# Side-chain substitutions in a minibinder for a Roadblock/LAMTOR2 domain protein

The starting design is a 91-residue minibinder modelled against a Roadblock/LAMTOR2 domain-containing protein from Hymenobacter. Its second strand pairs with a target strand, while its first helix lies against a target helix. Nothing here comes from experiment: all structures and binding effects are computational predictions.

Target sequence: MNIMAAANGTRPQRPGSVRLVLNHEALIASKIPLVKIEKVIKEVFDQLPALTTVAVVEVATGNCLAHLSRRRGFDPAAAAAHHAETVRQQQQALAAGPIRGERLEDILIPLRKQLSLIRLAKSGQWFVLLTVKTQDTNLALAREILKSIIA

Starting binder sequence: MIEIRIDENFNLVIEETNDGYSEELIKEVMKVALKINRAMKAGEDLEDLYEELIEILRKYLDNVGIRREEKKDENGRVIKLRIRIWLKKKN

Structure prediction before any mutation:
């Protein structure tokens, strides 16, 4: 009988893993303050315990400046360039359209099992890509948290 | 295992594998790892930050191994860093 069963290394404690990547080379090229990117990642991780991934992406280049994943083997950087193109196309559509003075703030991409939320920084130069499982029913809370962190 | 890697371009990777570390510990390790990355970039001494990391590990873990591997330039500045943290086995 193992009196330390909870501490036994052969028993799984909790599924999942955490991987944080900070791409310093891309951050220097972007001229976005490192401290701001670090704050975004830390506060999203701290305030959204159910998140699957978060990434900070430069709009112009599609470079993933930083990302954090709670899912092994997932690399949000692979999707970052595609999402940056989406953002650029929407910004171009707004500039070409009849409504003047508007700025893109959010893009919501609901899928069957996954919900992606893109929140642009005030400058429009970078965005946060947040991914959660579709069963997370409190989208309004997630949007408010991102708004407060990025503001 | 928790691993912190900072390469010569100051890219930071922090990985925790499925060893049952609490989320609070992971948050504290991430905070210190970010401080270490900034200090390495600035060319600052890292010993106080290593001590901070050790204090965090002692707060949350009873029997932990830690290994630090540094690469230094000709002036003694740390330019590459790998820290591995693991739970030691007990008989």
């Amino acid at each position: 009988m193992n009196i330390m069963a909870a501490a036994n290394g052969t028993r799984p404690q909790r599924p999942g893993s955490v991987r944080l990547v900070l791409n310093h080379e891309a951050l220097i090229a972007s001229k976005i303050p490192l401290v701001k990117i670090e704050k975004v990642i830390k506060e999203v991780f701290d305030q959204l315990p159910a998140l699957t991934t978060v990434a900070v992406v430069e709009v112009a280049t599609g470079n993933c400046l930083a990302h954090l994943s709670r899912r092994r083997g997932f690399d949000p950087a692979a999707a970052a360039a595609h999402h940056a193109e989406t953002v650029r196309q929407q910004q171009q559509a707004l500039a070409a359209g009849p409504i003047r003075g508007e700025r893109l703030e959010d893009i919501l991409i609901p899928l069957r099992k996954q919900l992606s939320l893109i929140r642009l920084a005030k400058s429009g130069q970078w965005f946060v890509l947040l991914t959660v499982k579709t069963q997370d029913t409190n989208l309004a809370l997630a949007r408010e948290i991102l708004k407060s962190i990025i503001a | 295992m928790i691993e912190i890697r900072i390469d010569e371009n100051f890219n930071l990777v922090i990985e925790e594998t499925n060893d049952g570390y609490s989320e609070e510990l992971i948050k504290e390790v991430m905070k210190v790892a970010l401080k270490i990355n900034r200090a390495m970039k600035a060319g600052e001494d890292l010993e106080d930050l290593y001590e901070e990391l050790i204090e965090i590990l002692r707060k949350y873990l009873d029997n932990v191994g830690i290994r630090r591997e540094e690469k230094k330039d000709e002036n003694g500045r740390v330019i590459k860093l790998r820290i591995r943290i693991w739970l030691k086995k007990k008989n």

Along the paired strands, binder L12, I14 and E16 form backbone hydrogen bonds with target L22, L20 and V18. On the binder's helix, I26 and M30 rest against target F45, while E23, K27 and R38 form salt bridges with target R70, D46 and E38, respectively.

Each variant is made from and compared with the reference, the best design up to that point.

## 1. I26G

Binder I26, in the first helix, rests against target V18 and F45. How would I26G change the interaction with the target?

It is predicted to weaken it greatly, and no reliable bound arrangement emerges. Glycine removes the side chain spanning these two hydrophobic residues and favors helices poorly, either of which could explain the loss. I26 stays.

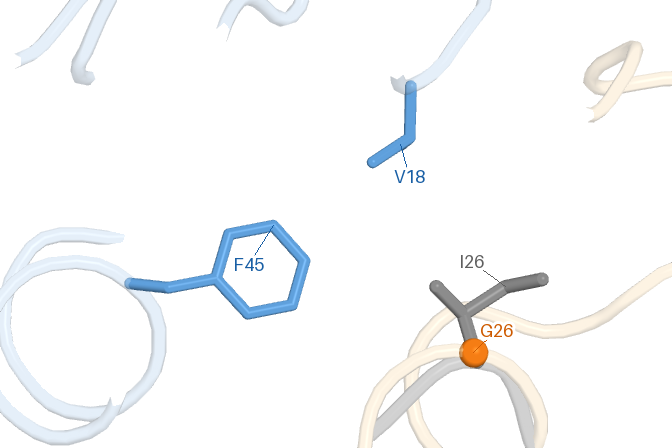
I26G laid onto the reference pose, with the old side chain in gray, the new residue in orange and target V18 and F45 in blue. In every panel, a dashed line is a polar contact in that particular model; the description keeps to bonds found in a majority of the models.

## 2. K27D

On the same helix, binder K27 touches target F45 and forms a salt bridge with D46. How does the K27D variant bind compared with the reference?

It is predicted to bind far more weakly and cannot be placed on the target with confidence. Aspartate probably turns the attraction to D46 into repulsion, and it lacks lysine's long hydrocarbon stem for covering F45. K27 is retained.

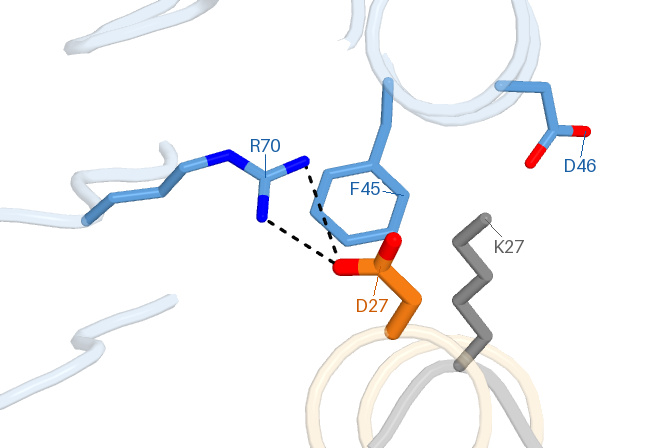
K27D beside target F45, D46 and R70.

## 3. I14V

Binder I14, midway along the pairing strand, meets target L20 through both backbone and side chain. What happens to binding with I14V?

Predicted binding improves, and this variant becomes the reference. V14 keeps both contacts and adds a backbone hydrogen bond with target R19, while binder T17 settles against target G16. Valine suits a strand as isoleucine does but is one carbon smaller, which may let the backbones fit together better.

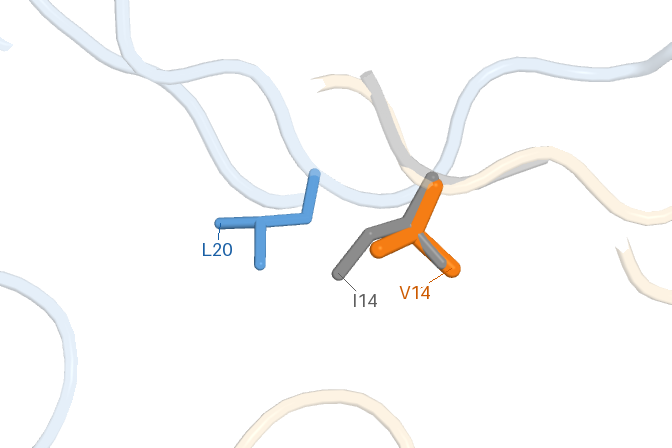
I14V beside target L20, with the old binder laid onto the new pose.

## 4. Y21D, K31D and L34M

Binder Y21, in a loop, has no consistent partner on the target. In the helix, binder K31 grazes target D46, and binder L34 lies against target L20 and E38. Do Y21D, K31D and L34M leave binding better or worse?

Better, by prediction, and all three are carried forward. D31 forms a salt bridge with target K42, and M34 reaches K42 while keeping leucine's contacts. D21 still has no regular partner. Binder I26 gains packing against target F45, although binder E24 comes near the like-charged target D46. Engaging K42 plausibly helps, but the gain cannot be assigned to one substitution.

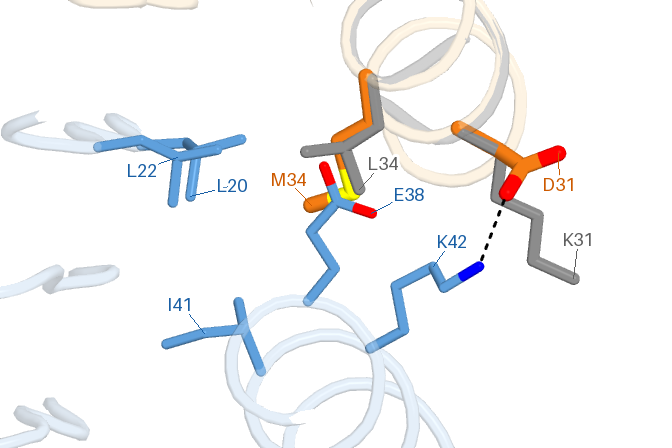
L34M and K31D near target L20, E38 and K42, with the old binder laid onto the new pose.

## 5. N9I

Binder N9, in the loop before the pairing strand, touches target E25 and hydrogen bonds to it. How would you describe the impact of N9I on binding?

Strongly negative, the prediction suggests, so N9 stays. The binder shifts, and I9 lies against target V21 instead. Binder F10 and N11 lose their contacts with target H24, though the helix picks up target I28 and I41. Isoleucine's side chain cannot hydrogen bond, so this end of the strand probably loses a polar anchor.

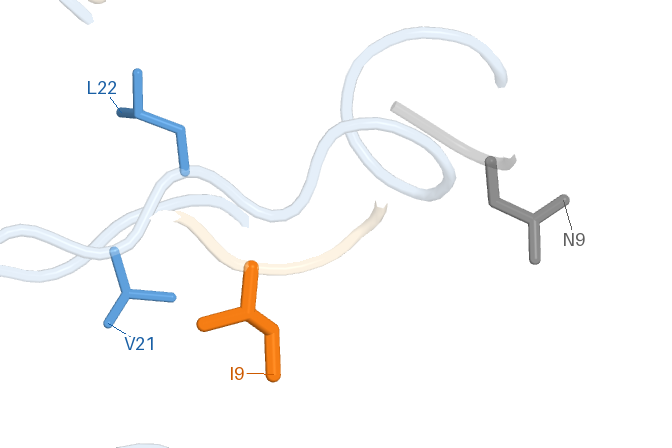
N9I near target V21 and L22, with the old binder laid onto the new pose.

## 6. N11Y, V13D and K41H

On the binder's strand, N11 hydrogen bonds to the backbone of target H24, and V13 touches target V21. Binder K41 meets H24 from the helix. How would N11Y, V13D and K41H change the interaction?

They are expected to weaken it sharply, and none is kept. H41 still reaches H24, but Y11 and D13 make no lasting contact. The binder moves, breaking the hydrogen bonds from its N9 to target E25 and from its L12 to target L22. A charge beside hydrophobic V21 is one plausible cause, though it is not tested alone.

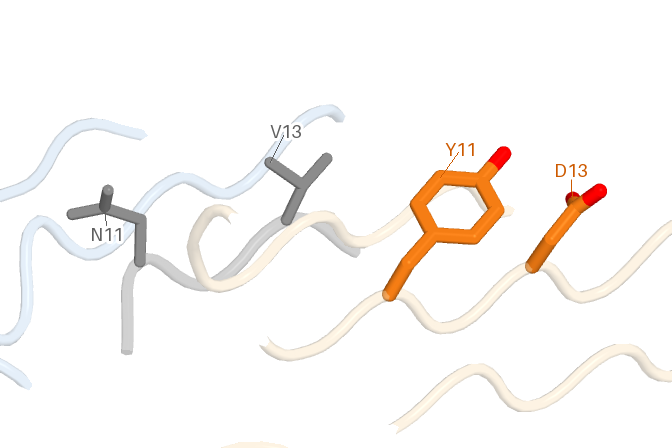
N11Y and V13D, with the old binder laid onto the new pose and no target residue near enough to draw.

## 7. V13S, D19V and R38M

Binder V13 sits against target V21, the binder's loop residue D19 brushes target S17, and its helical R38 pairs with target E38. How does a variant with V13S, D19V and R38M compare with the reference?

Its computed binding is much weaker, and it is set aside. S13 and M38 only skim the target, and V19 has no stable contact. Binder I26 loses target F45, although binder N18 gains hydrogen bonds to target G16. Giving up both a hydrophobic contact and a salt bridge probably outweighs that gain.

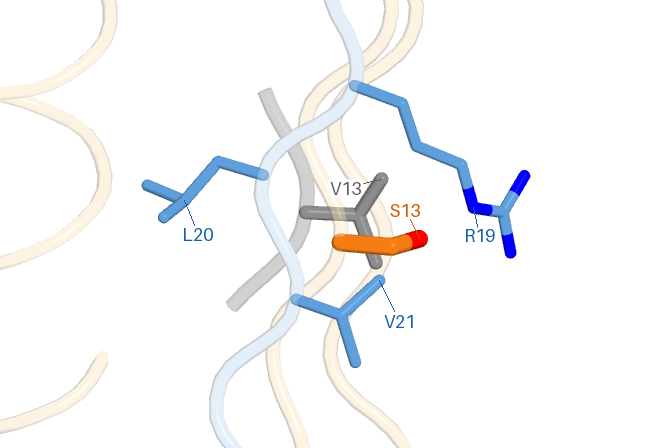
V13S beside target R19, L20 and V21.

## 8. D19Y, I26K and D31E

Binder D19 lightly touches target S17, binder I26 covers target V18 and F45, and binder D31 pairs with target K42. What happens if we go with D19Y, I26K and D31E?

Predicted binding is roughly unchanged, so the reference stands. Y19 finds no regular partner, E31 touches K42 without the salt bridge, and binder K41 gains a hydrogen bond to target H24. K26 still covers V18 and F45, suggesting that lysine's hydrocarbon stem supplies packing that glycine cannot.

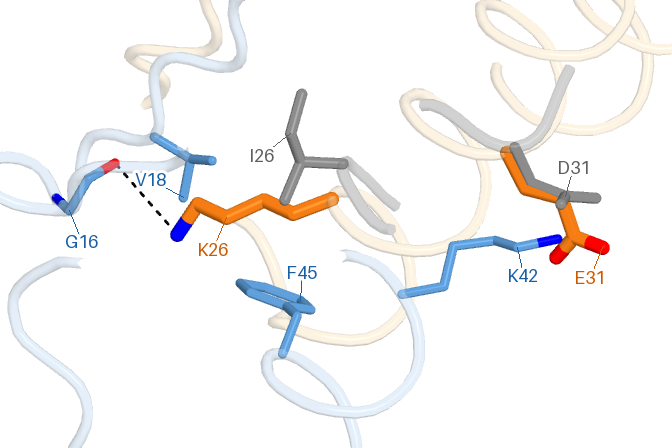
I26K and D31E near target V18, K42 and F45.

## 9. N11S, T17S and I26V

Binder N11 bonds to the backbone of target H24, and binder T17, at the strand's end, skims target P15, G16 and S17. Binder I26 contacts target V18 and F45. Is binding better or worse with N11S, T17S and I26V?

Neither: modelled binding looks about equal, and the reference is kept. S11 preserves the hydrogen bond, V26 preserves both hydrophobic contacts, and binder S17 remains peripheral. The smaller side chains appear able to do the same jobs.

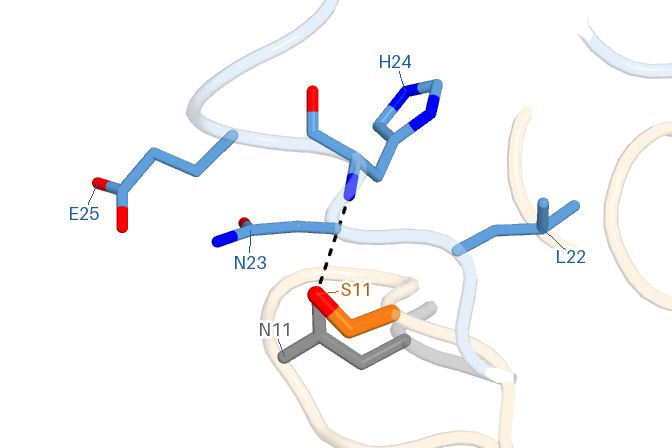
N11S beside target L22, N23, H24 and E25.

## 10. M34A

From the helix, binder M34 reaches target L20, E38 and K42. What impact does M34A have on binding?

A large negative one is predicted, so M34 stays. Alanine keeps only the contact with E38. Its single methyl group seems too short to fill the space between the target's strand and helix, and relief of the like-charge approach between binder E24 and target D46 does not compensate.

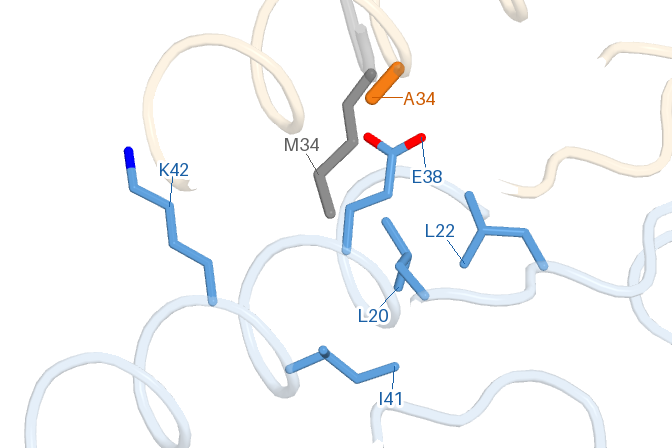
M34A among target L20, L22, E38, I41 and K42.

## 11. N18G

Binder N18, in the loop after the pairing strand, uses its backbone to hydrogen bond with target S17. How would N18G change the interaction?

It is predicted to strengthen it, and G18 joins the reference. Its backbone now bonds with that of target G16, while binder E16 gains a salt bridge with target R14 and packing against G16 and V18. Glycine allows backbone angles that other residues disfavor, which may let the two loops nestle together.

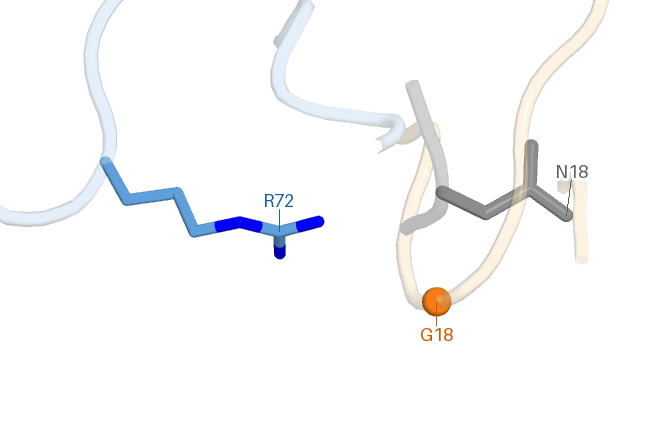
N18G near target R72, with the old binder laid onto the new pose.

## 12. G18A, D21E and M34I

The backbones of binder G18 and D21 now hydrogen bond to target G16 and R14, while binder M34 spans target L20, E38 and K42. How does the variant with G18A, D21E and M34I bind?

Far more weakly than the reference, by prediction, and it is dropped. Both loop bonds disappear, I34 touches only E38, and binder E16 loses packing against target G16 and V18. Alanine may restrict the loop, and branched isoleucine lacks methionine's reach, but their effects cannot be separated here.

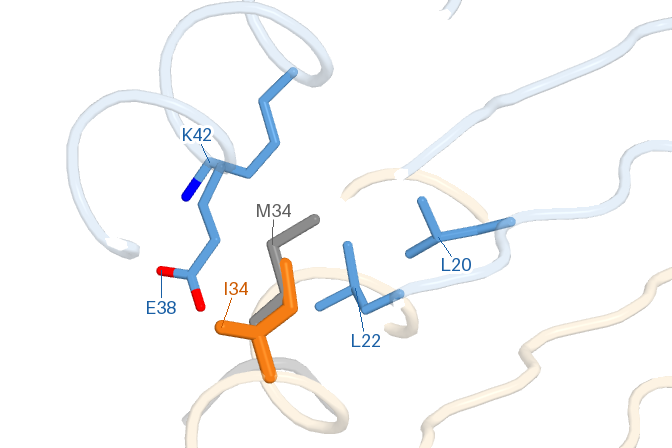
M34I among target L20, L22, E38 and K42.

## 13. N11L, T17E and R38V

Binder N11 bonds to the backbone of target H24 and E25, and binder T17 grazes target G16 and R72. Binder R38 touches target L34 and pairs with target E38. What happens with N11L, T17E and R38V?

Very little changes in computed binding, and the reference stands. The binder shifts: L11 meets target N23, E17 forms a salt bridge with R72, and V38 makes only glancing contact. Binder N9 loses E25, while binder F10 gains a backbone bond with H24. The new interactions may offset those lost.

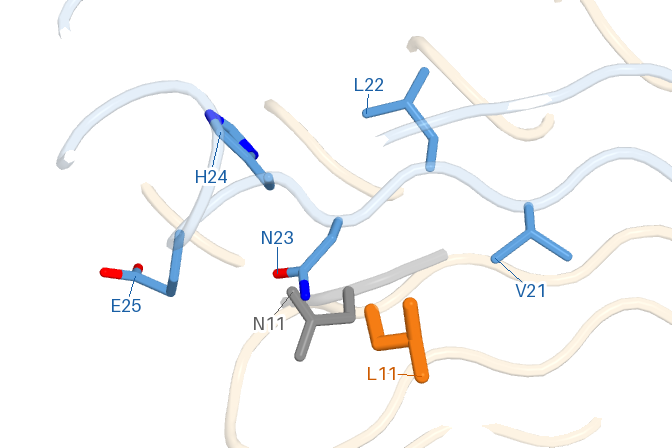
N11L beside the target stretch from V21 to E25.

## 14. E15Y, Y60Q and K90Y

On the pairing strand, binder E15 forms a salt bridge with target R19. Binder Y60, in the second helix, and K90, near the chain's end, have no persistent target contacts. Do E15Y, Y60Q and K90Y leave binding better or worse?

Much worse in the prediction, so none is adopted. Y15 turns to target G16, S17 and V18, and binder E16 trades its salt bridge with target R14 for one with R19. Q60 and Y90 remain out of contact. E15Y is thus the likeliest cause, though the others could affect the binder's fold.

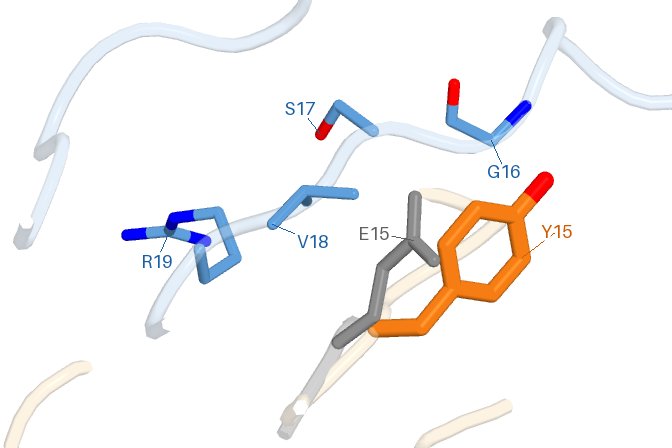
E15Y beside target G16, S17, V18 and R19.

## 15. L12I

Binder L12 meets target L22 through both strand pairing and side-chain packing. How would you describe the impact of L12I?

It is predicted to be strongly negative, and L12 stays. I12 keeps both interactions, so its own contacts do not explain the drop. Farther along, binder V13, E16 and D19 lose packing against target V21, V18 and Q13, respectively. Branching nearer the backbone may subtly disturb the strand's fit.

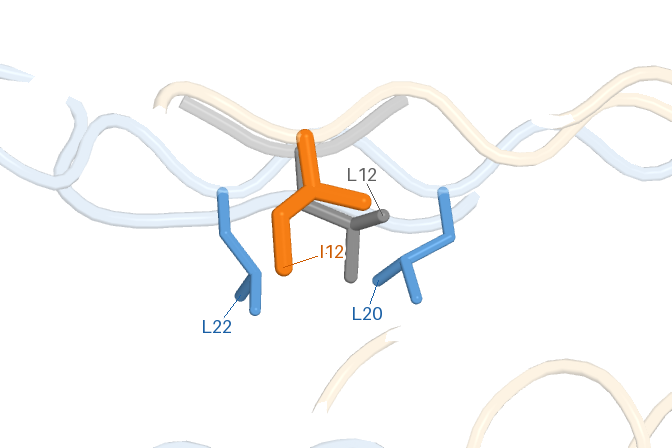
L12I beside target L20 and L22.

## 16. L12D, M34K and Y60Q

Binder L12 lies against target L22, binder M34 against target L20, E38 and K42, and binder Y60 has no regular target partner. How would L12D, M34K and Y60Q change the interaction?

They are expected to weaken it severely and are not kept. No dependable bound structure emerges. Placing two charges at the hydrophobic patch around L20 and L22 is probably costly, since each would have to shed water to fit.

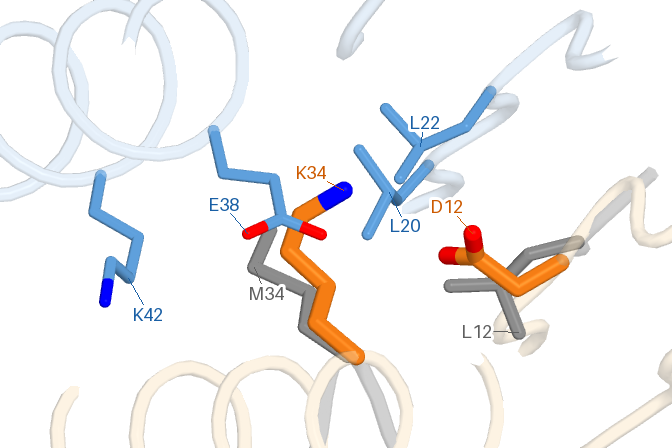
M34K and L12D laid onto the reference pose, near target L20, L22, E38 and K42.

## 17. E16H, D21E and R38K

Binder E16 forms a salt bridge with target R14 and contacts G16, S17 and V18. The backbone of binder D21 also bonds to R14, while binder R38 meets target L34 and E38. How does the variant with E16H, D21E and R38K bind?

It is predicted to bind more weakly than the reference, which is retained. K38 preserves arginine's contacts, but H16 keeps only its backbone pairing with V18, and E21 lets go of R14. Binder I26 also loses target F45. A looser hold on the target's loop is the likely cost.

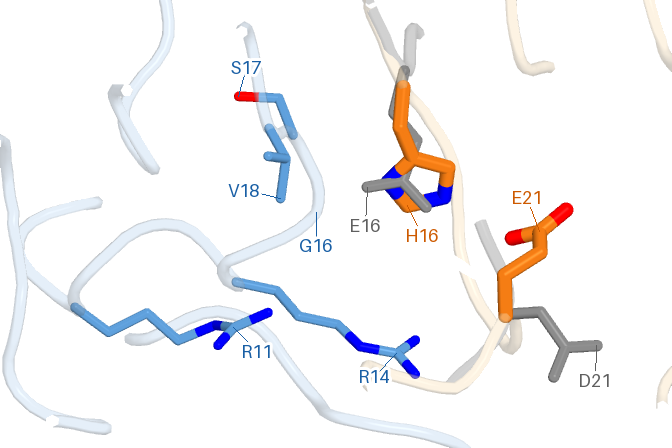
E16H and D21E near target R11, R14, G16, S17 and V18.

## 18. E16A

Besides pairing with target R14 and lying against G16 and V18, binder E16 hydrogen bonds to the backbone of target S17 and V18. What happens with E16A alone?

Predicted binding gets weaker, so E16 stays. A16 retains only the backbone pairing with V18, and binder N9 and N11 lose their bonds to target E25. Glutamate's charge and reach apparently add something that strand pairing alone cannot supply.

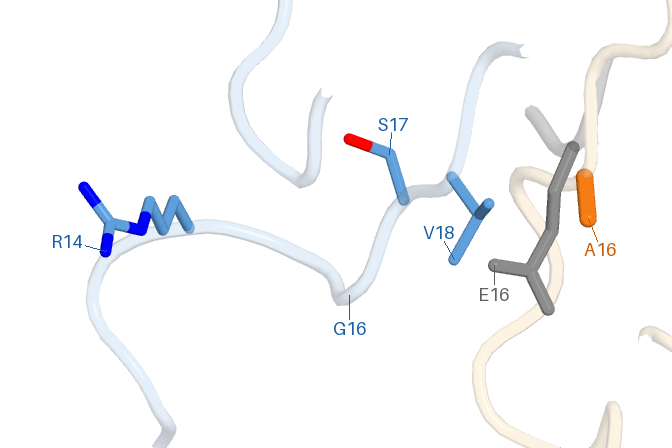
E16A near target R14, G16, S17 and V18.

## The resulting design and what the target favors

The best design is variant 11, which carries I14V, N18G, Y21D, K31D and L34M. It is predicted to bind far better than the start, and its interface is modelled with confidence.

Final binder sequence: MIEIRIDENFNLVVEETGDGDSEELIKEVMDVAMKINRAMKAGEDLEDLYEELIEILRKYLDNVGIRREEKKDENGRVIKLRIRIWLKKKN

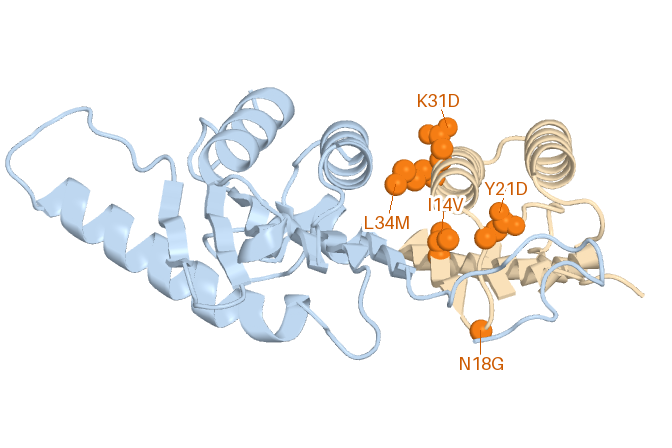
The whole final complex, with the target pale blue, the binder pale orange and side chains that differ from the start as orange spheres.

The predictions favor a binder strand paired along target V18 to L22, with closely fitted hydrophobic side chains: leucine at binder position 12 and valine at 13 and 14. Shape matters, since isoleucine fares worse at both 12 and 14. Polar binder residues flank this stretch, with N9 facing target E25, E15 facing R19 and E16 facing R14. Glycine is preferred at binder position 18, beside the target's loop.

On the binder's helix, the predictions favor methionine at 34 to reach target L20 and K42, lysine at 27 opposite target D46, and enough hydrocarbon at 26 to cover target V18 and F45. Isoleucine, valine and lysine all make that contact. Binder positions 11, 17, 31 and 38 look more adaptable, though that evidence comes from combined substitutions.

They argue against stripping the side chain from binder position 26 or 34, placing an acid opposite target D46, or replacing the polar anchors at 9 and 16 with nonpolar groups. Charges facing target L20, V21 and L22 are probably best avoided too.